# Changing a minibinder against a Stress responsive A/B Barrel Domain

The target is a Stress responsive A/B Barrel Domain from Betaproteobacteria.

Target sequence: MKIRHLVLLRFKQDTPASEQARCMRDFAKLADLIEGIVDFEHGANSSPEGLDKGYTHAAIVTFAGPAFRDAYLDHATHLAFVARLKPWLDEVLVFDYGI

Starting binder: SKEDKKIVKKAAKELKKILKNGGKKDIKEFLKDFGLPEKNVNGFADVFYLTKIKFKNNPKMRDEAAEALAKEMLKVKKEDEAAKQ

Backbone model:
């Protein structure tokens, strides 16, 4: 059973566009560095409805199974990424589901 | 590089000690002394402190996290220095 790990990011208003782009590139690189990630996709918010609650970006990490998702959350490389990401975020919303 | 590996190894060793015996204040002091840019100190300190809590019964994973975070600290420091030139 694959896992979709959906991450919505709200960058702080004063976050430089270059820092936002670097954060999303670093996020994408985790798919090459951490075992069990079978797909990665991300994008900037383009929703026109006014229902996005200020979230600026989304990413979906697809894991080969729940054990890979659990190991990813504790993986040293993921923790180092979070350390660089956190100062730029107002909010993060995480939603995981099986497929 | 060979010198980068020595710097990372020394930093990781100190971080492992702080994760065992120190608090968030001790972590922040070390990060500042290491030369981490001020904008990065809180994010790294938060993750280091969570590592202490999360892996209190898993010293192997705690040590691996300290090593990875030390590598990233040096990378961030070098990127900041290059940007100022």
């Amino acid at each position: 059973m694959k896992i979709r790990h959906l991450v919505l990011l709200r960058f702080k208003q004063d976050t430089p566009a270059s820092e936002q782009a670097r954060c999303m590139r670093d996020f994408a690189k985790l798919a090459d560095l951490i075992e069990g990630i079978v797909d990665f996709e991300h994008g900037a918010n383009s929703s026109p409805e006014g229902l996005d609650k200020g979230y600026t970006h989304a990413a979906i990490v697809t894991f080969a199974g729940p054990a890979f998702r659990d190991a990813y959350l504790d993986h040293a490389t993921h923790l180092a990424f979070v350390a660089r990401l956190k100062p730029w975020l107002d909010e993060v919303l995480v939603f995981d589901y099986g497929i | 590089s060979k010198e980068d590996k020595k710097i990372v190894k020394k930093a990781a060793k100190e971080l492992k000690k702080i994760l065992k015996n120190g608090g968030k204040k001790d972590i922040k002091e070390f990060l500042k002394d290491f030369g981490l840019p001020e904008k990065n100190v809180n994010g790294f300190a938060d993750v280091f402190y969570l590592t202490k809590i999360k892996f209190k019964n898993n010293p192997k994973m705690r040590d691996e996290a300290a090593e990875a975070l030390a590598k990233e600290m040096l990378k961030v420091k070098k990127e900041d220095e290059a940007a100022k030139q």

All structures and shifts in binding described here are computed predictions, and none has been checked by experiment.

## Variant 1: Phe55→Asn + Leu69→Thr

The binder's Phe55, in helix 3, rests against the target's Asp74 and Leu79, while Leu69, in helix 4, sits on the target's Ala80. With both replaced, predicted affinity falls sharply from the baseline, which for now is the starting design.

The variant has no reliable docked position, so its contacts cannot be read. Swapping two hydrophobic side chains for smaller polar ones probably strips away useful packing, though their separate effects are unknown. Neither change is kept.

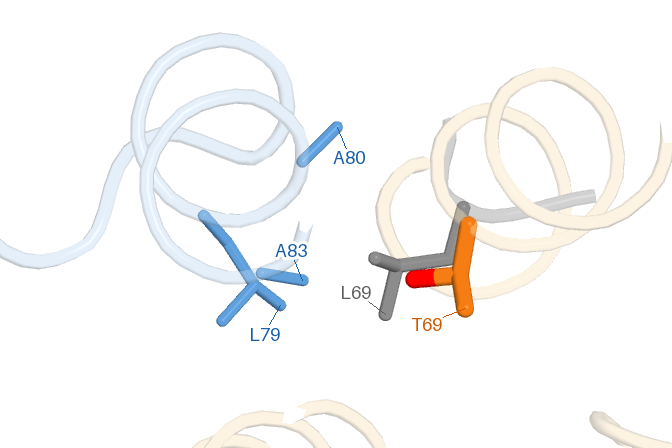
Leu69→Thr near the target's Leu79, Ala80 and Ala83, with the old side chain gray, the new one orange and target residues blue. Dashes in these pictures mark polar contacts in a single prediction; the discussion ignores those that don't recur across predictions.

## Variant 2: Leu69→Phe

This time only the binder's Leu69, the partner of the target's Ala80, is changed. Predicted affinity holds about level, and leucine stays.

Phe69 touches the target's Leu79 as well as Ala80. Elsewhere, the binder's Lys75 gains a salt bridge to the target's Asp26, and the binder's Asp46 loses contact with the target's Lys86. There seems to be room for a larger hydrophobic group, but no net reward for it.

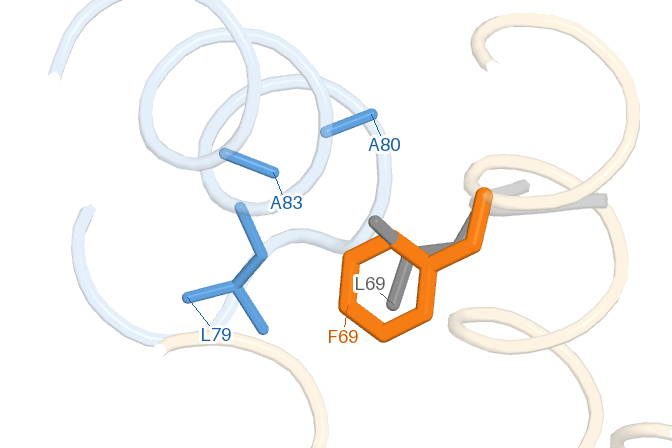
Leu69→Phe beside the target's Leu79, Ala80 and Ala83.

## Variant 3: Lys39→Ile

Lys39, in the binder's helix 3, lies against the target's Trp88. Predicted affinity rises steeply with isoleucine, and this variant becomes the baseline.

Ile39 keeps the Trp88 contact and adds the neighboring Pro87, although the binder's Asp46 slips off the target's Lys86. The tryptophan and proline rings offer a largely nonpolar surface. A compact hydrocarbon side chain likely covers it better than a flexible lysine, whose charged tip needs to stay hydrated.

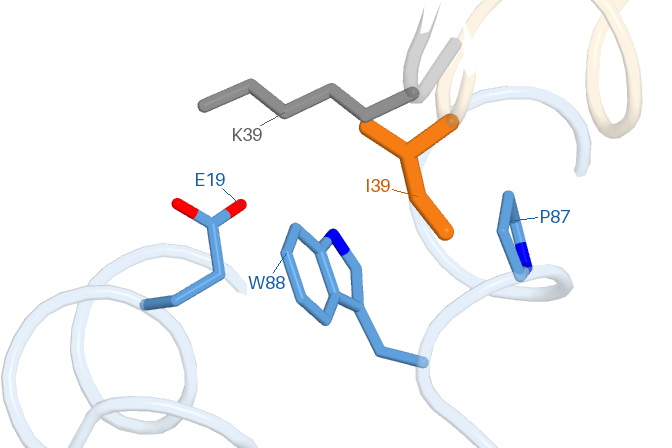
Lys39→Ile with the target's Glu19, Pro87 and Trp88.

## Variant 4: Lys54→Arg

The binder's Lys54, in helix 3, forms a salt bridge with the target's Asp74 and a hydrogen bond to the backbone of Leu73. The arginine version scores about even with the baseline and is not adopted.

Arg54 makes the same interactions. Both side chains carry a positive, hydrogen-donating group on a long arm, so they appear interchangeable here.

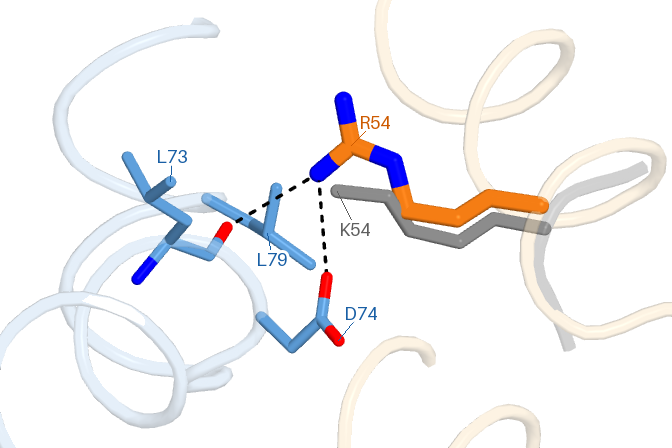
Lys54→Arg with the target's Leu73, Asp74 and Leu79.

## Variant 5: Leu69→Ile

In the current baseline, the binder's Leu69 only grazes the target's Leu79, Ala80 and Ala83. Its isomer scores far below the baseline, so leucine remains.

Ile69 retains just a faint contact with Ala80, a small difference that hardly explains so large a drop. Shape may be the issue: isoleucine, like the threonine in variant 1, branches right next to the backbone, whereas leucine and phenylalanine branch farther out. That early branch is less comfortable in a helix and could disturb the binder's own packing.

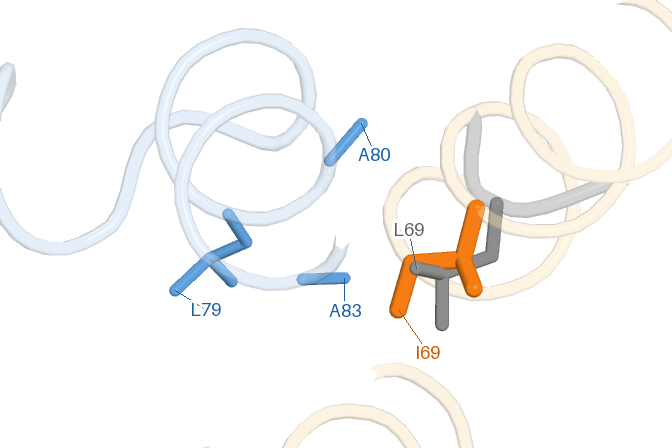
Leu69→Ile near the target's Leu79, Ala80 and Ala83.

## Variant 6: Gly43→Phe

Gly43, in the binder's helix 3, is in light contact with the target's Ala83 and Pro87. Putting phenylalanine there makes predicted affinity fall a long way, and the change is dropped.

No dependable arrangement of the complex emerges. A glycine facing the target can mark a spot where the two backbones come close, and an aromatic ring may simply not fit between them.

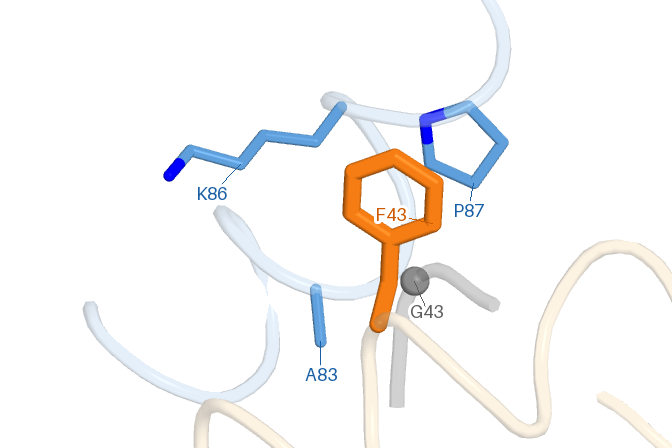
Gly43→Phe with the target's Ala83, Lys86 and Pro87.

## Variant 7: Gly43→Lys

The same binder glycine, next to the target's Ala83 and Pro87, now becomes lysine. This variant also scores far below the baseline and is set aside.

Its placement on the target is again uncertain. The nearby target Lys86 could repel the new charge, but since neutral phenylalanine fares just as poorly, size is the simpler explanation.

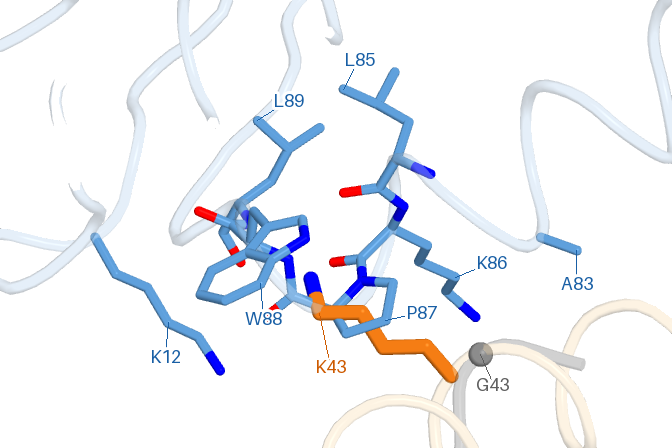
Gly43→Lys, overlaid on the baseline's pose, with target residues including Ala83, Lys86, Pro87 and Trp88.

## Variant 8: Phe30→Tyr + Asn40→Tyr + Ala66→Val

These binder residues lie in helices 2, 3 and 4, respectively, and none has a persistent contact with the target. Predicted affinity rises, and all three changes enter the baseline.

Tyr40 now lies against the target's Arg84, Pro87 and Trp88 and hydrogen-bonds to Trp88, while Tyr30 and Val66 stay out of contact. The binder's Asp46 returns to the target's Lys86, but Ile39, Phe44 and Val47 lose the target's Pro87, Arg84 and Val82, respectively.

Tyrosine suits this site chemically, offering a ring for packing and a hydroxyl for hydrogen bonding. That makes Tyr40 a plausible contributor, but it is never tested alone, and the other two changes could act through the binder's fold.

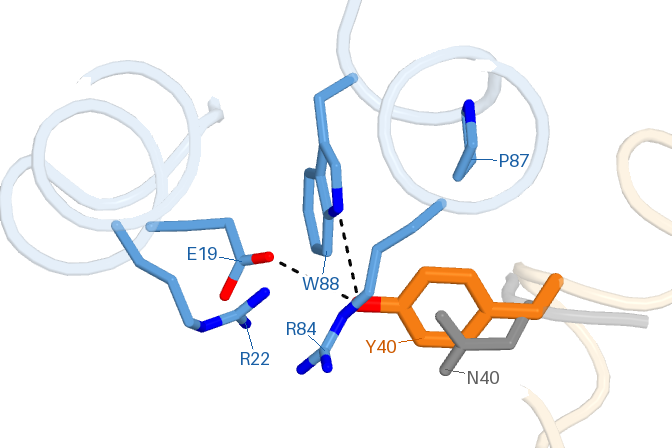
Asn40→Tyr with the target's Glu19, Arg22, Arg84, Pro87 and Trp88.

## Variant 9: Lys75→Met

Lys75, in the binder's helix 4, sits close to the target's Arg84, positive charge beside positive charge. Methionine leaves predicted affinity essentially unchanged and is not carried forward.

Met75 makes no lasting target contact, though the binder's Ile39 regains the target's Pro87. The repulsion was probably mild, as it can be when flexible charged groups are surrounded by water.

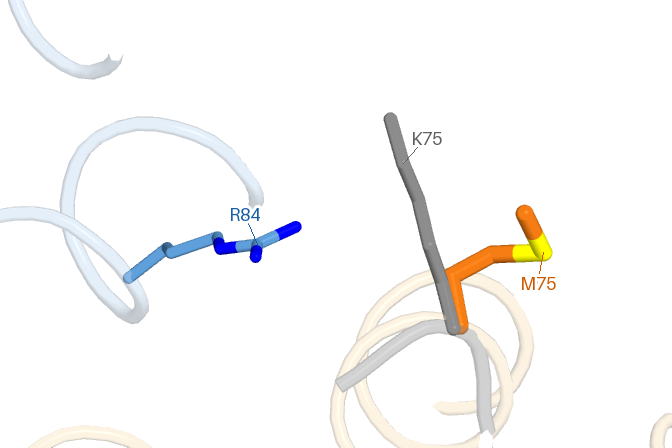
Lys75→Met near the target's Arg84.

## Variant 10: Gly43→Met + Ala65→Val + Glu72→Tyr

The binder's Gly43 now skims the target's Ala83 and Lys86. In helix 4, Ala65 touches the target's Ala76, and Glu72 lies against the target's Ala80 and Arg84, forming a salt bridge with the arginine. The combination scores far below the baseline and is discarded.

Met43 contacts the target's Ala83, Lys86 and Pro87, Val65 stays on Ala76, and Tyr72 keeps the packing but loses the salt bridge. Among other shifts, the binder's Tyr40 no longer packs against the target's Trp88, and Val47 leaves the target's Ala83. Crowding at position 43 would fit the earlier results, but the lost charge pair or the valine could also be responsible.

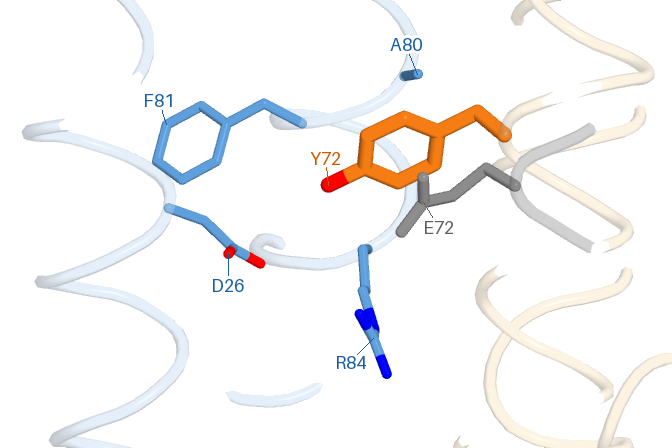
Glu72→Tyr with the target's Asp26, Ala80, Phe81 and Arg84.

## Variant 11: Phe55→Asn + Ala65→Phe + Val76→Glu

In the baseline, the binder's Phe55 covers the target's Asp74 and Leu79, Ala65 meets the target's Ala76, and the binder's Val76 leans on the target's Arg84. Predicted affinity falls heavily, and the baseline stands.

Phe65 reaches the target's Ala76 and Leu79, and Glu76 forms salt bridges with the target's Arg22 and Arg84. However, Asn55 loses steady contact, and the binder's Tyr40 and Val47 again give up their packing on the target's Trp88 and Ala83. The missing ring at position 55 is a suspect, though it is not isolated here. New salt bridges evidently do not guarantee a better prediction.

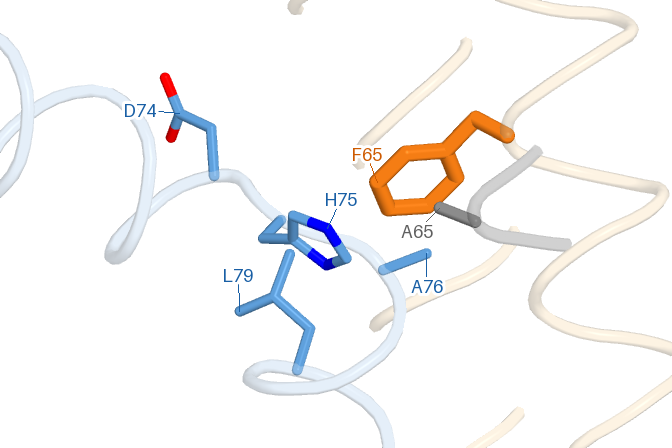
Ala65→Phe with the target's Asp74, His75, Ala76 and Leu79.

## Variant 12: Phe44→Tyr

Phe44, in the binder's helix 3, rests on the target's Ala83. With a hydroxyl added to the ring, the design scores below the baseline, so phenylalanine is retained.

Tyr44 still touches Ala83, and the binder's Leu69 gains the target's Ala76 and Leu79. Meanwhile, the binder's Tyr40, Asp46 and Phe55 lose packing on the target's Trp88, Lys86 and Asp74, respectively. The hydroxyl may be awkward in these nonpolar surroundings and nudge the binder out of place.

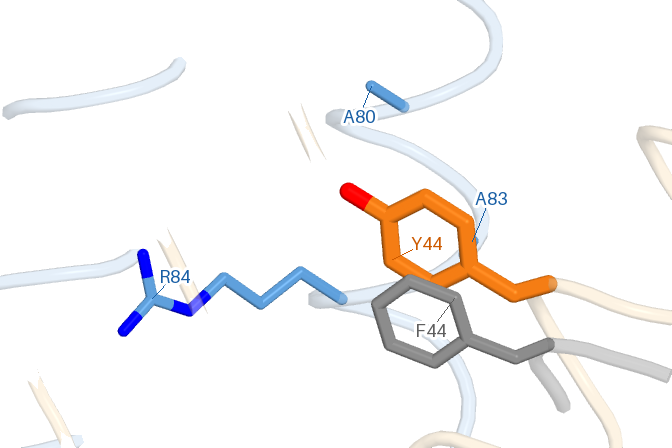
Phe44→Tyr with the target's Ala80, Ala83 and Arg84.

## Variant 13: Phe55→Tyr

The binder's Phe55, which packs against the target's Asp74 and Leu79, is now changed alone. Predicted affinity falls, and tyrosine is not kept.

Tyr55 holds neither contact consistently, and the binder's Tyr40 loses its packing on the target's Trp88. A new hydrogen bond from the binder's Glu72 to the target's Thr77 does not make up the difference. Together with the asparagine variants, this suggests that position 55 prefers a fully nonpolar side chain.

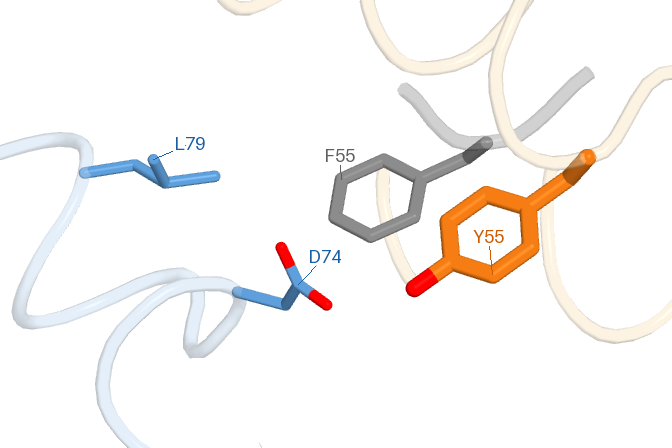
Phe55→Tyr beside the target's Asp74 and Leu79.

## Variant 14: Met61→Tyr

Met61, in the binder's helix 4, just brushes the target's Asp74. The tyrosine variant scores below the baseline and goes no further.

Tyr61 has no regular target contact, and losing so light a touch explains little. Perhaps flexible methionine fits among its binder neighbors better than a rigid ring does.

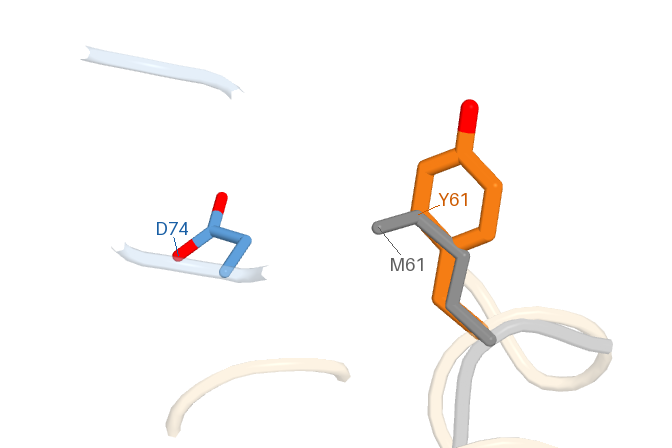
Met61→Tyr near the target's Asp74.

## Variant 15: Gly43→Ala + Val76→Ile

The binder's Gly43 lightly touches the target's Ala83 and Lys86, and the binder's Val76 sits against the target's Arg84. Each gains one carbon. Predicted affinity rises, making this pair part of the baseline.

Ala43 packs against the target's Pro87 and Ile76 stays on Arg84, while the binder's Asp46 and Glu72 lose the target's Lys86 and Ala80. A methyl group may fill a gap too tight for larger residues, and alanine also stabilizes helices better than glycine. Isoleucine may cover more of the arginine's hydrocarbon stem. The gain could come from either change or both.

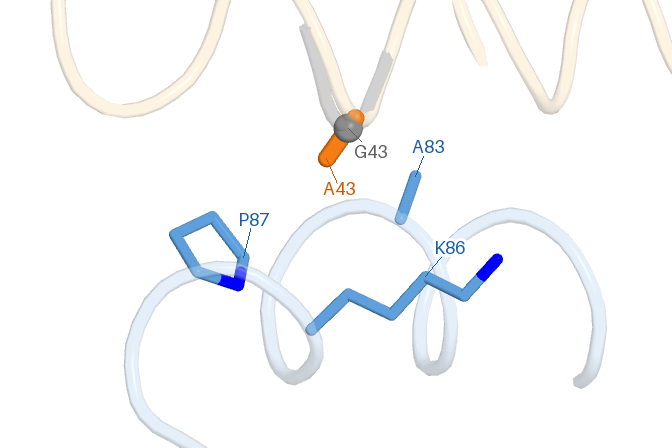
Gly43→Ala with the target's Ala83, Lys86 and Pro87.

## Variant 16: Lys56→Ala

Lys56 lies in a binder loop and has no sustained contact with the target. Predicted affinity barely moves, and lysine stays.

Ala56 is also clear of the target, so this side chain probably has little part in binding.

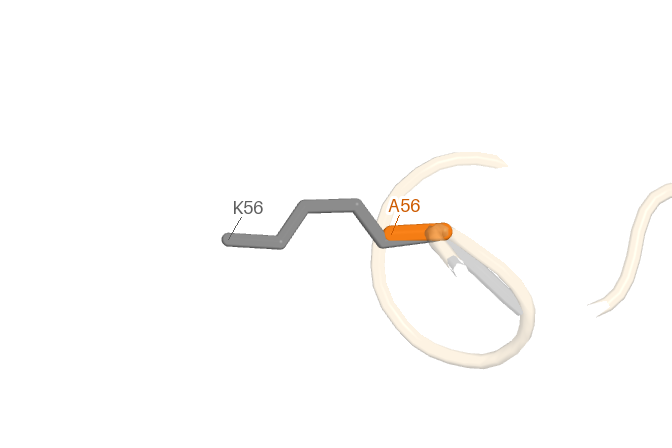
Lys56→Ala, with no target residue near enough to be drawn.

## Variant 17: Lys54→Arg

In the present baseline, the binder's Lys54 both packs against the target's Asp74 and forms a salt bridge with it. Arginine once more scores on a par with lysine, and the baseline is unchanged.

Arg54 keeps those interactions and adds a hydrogen bond to the backbone of the target's Leu73. The charge pairing shared by both residues seems to count for more than this extra bond.

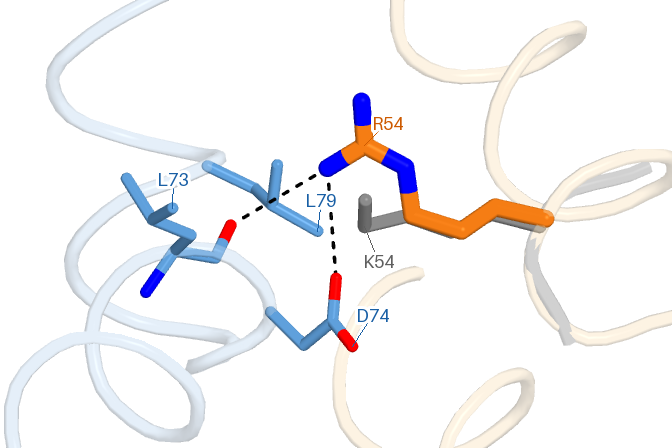
Lys54→Arg alongside the target's Leu73, Asp74 and Leu79.

## What this target wants from a binder

The best design is variant 15, which carries Phe30→Tyr + Lys39→Ile + Asn40→Tyr + Gly43→Ala + Ala66→Val + Val76→Ile. Its predicted affinity is far above that of the starting binder, and its interface is modelled with confidence.

Final binder: SKEDKKIVKKAAKELKKILKNGGKKDIKEYLKDFGLPEIYVNAFADVFYLTKIKFKNNPKMRDEAVEALAKEMLKIKKEDEAAKQ

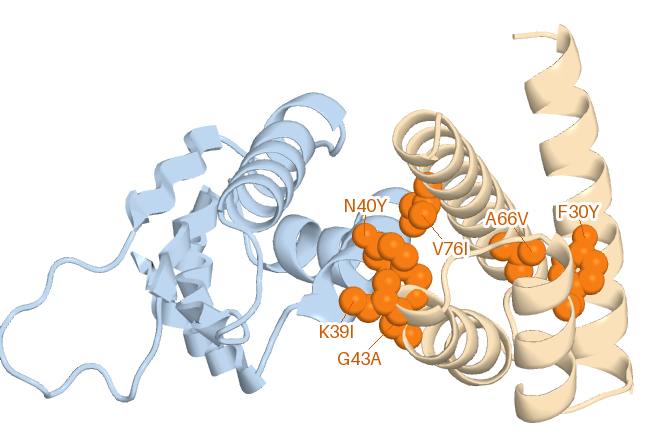
The final complex, with the target pale blue, the binder pale orange and side chains that differ from the start as orange spheres.

The predictions favor a mostly hydrophobic face on binder helices 3 and 4, laid against a helical patch of the target. At the target's Pro87 and Trp88, they favor isoleucine at binder position 39, the clearest single gain. Tyr40, which packs and hydrogen-bonds there, and the small Ala43 also feature, though each arrived with other changes.

Over the target's Ala76, Leu79, Ala80 and Ala83, the modelled interface relies on the binder's nonpolar Phe44, Val47, Phe55, Ala65, Ala68 and Leu69. Charge pairs flank this patch. Lysine or arginine at binder position 54 meets the target's Asp74, while the binder's Glu72 and Glu79 pair with the target's Arg84, against which Ile76 also packs.

The predictions argue against large side chains at binder position 43, polar groups at 44 and 55, branching next to the backbone at 69, and tyrosine at 61. They favor a close fit of nonpolar surfaces, and give little reward for simply adding a salt bridge or hydrogen bond.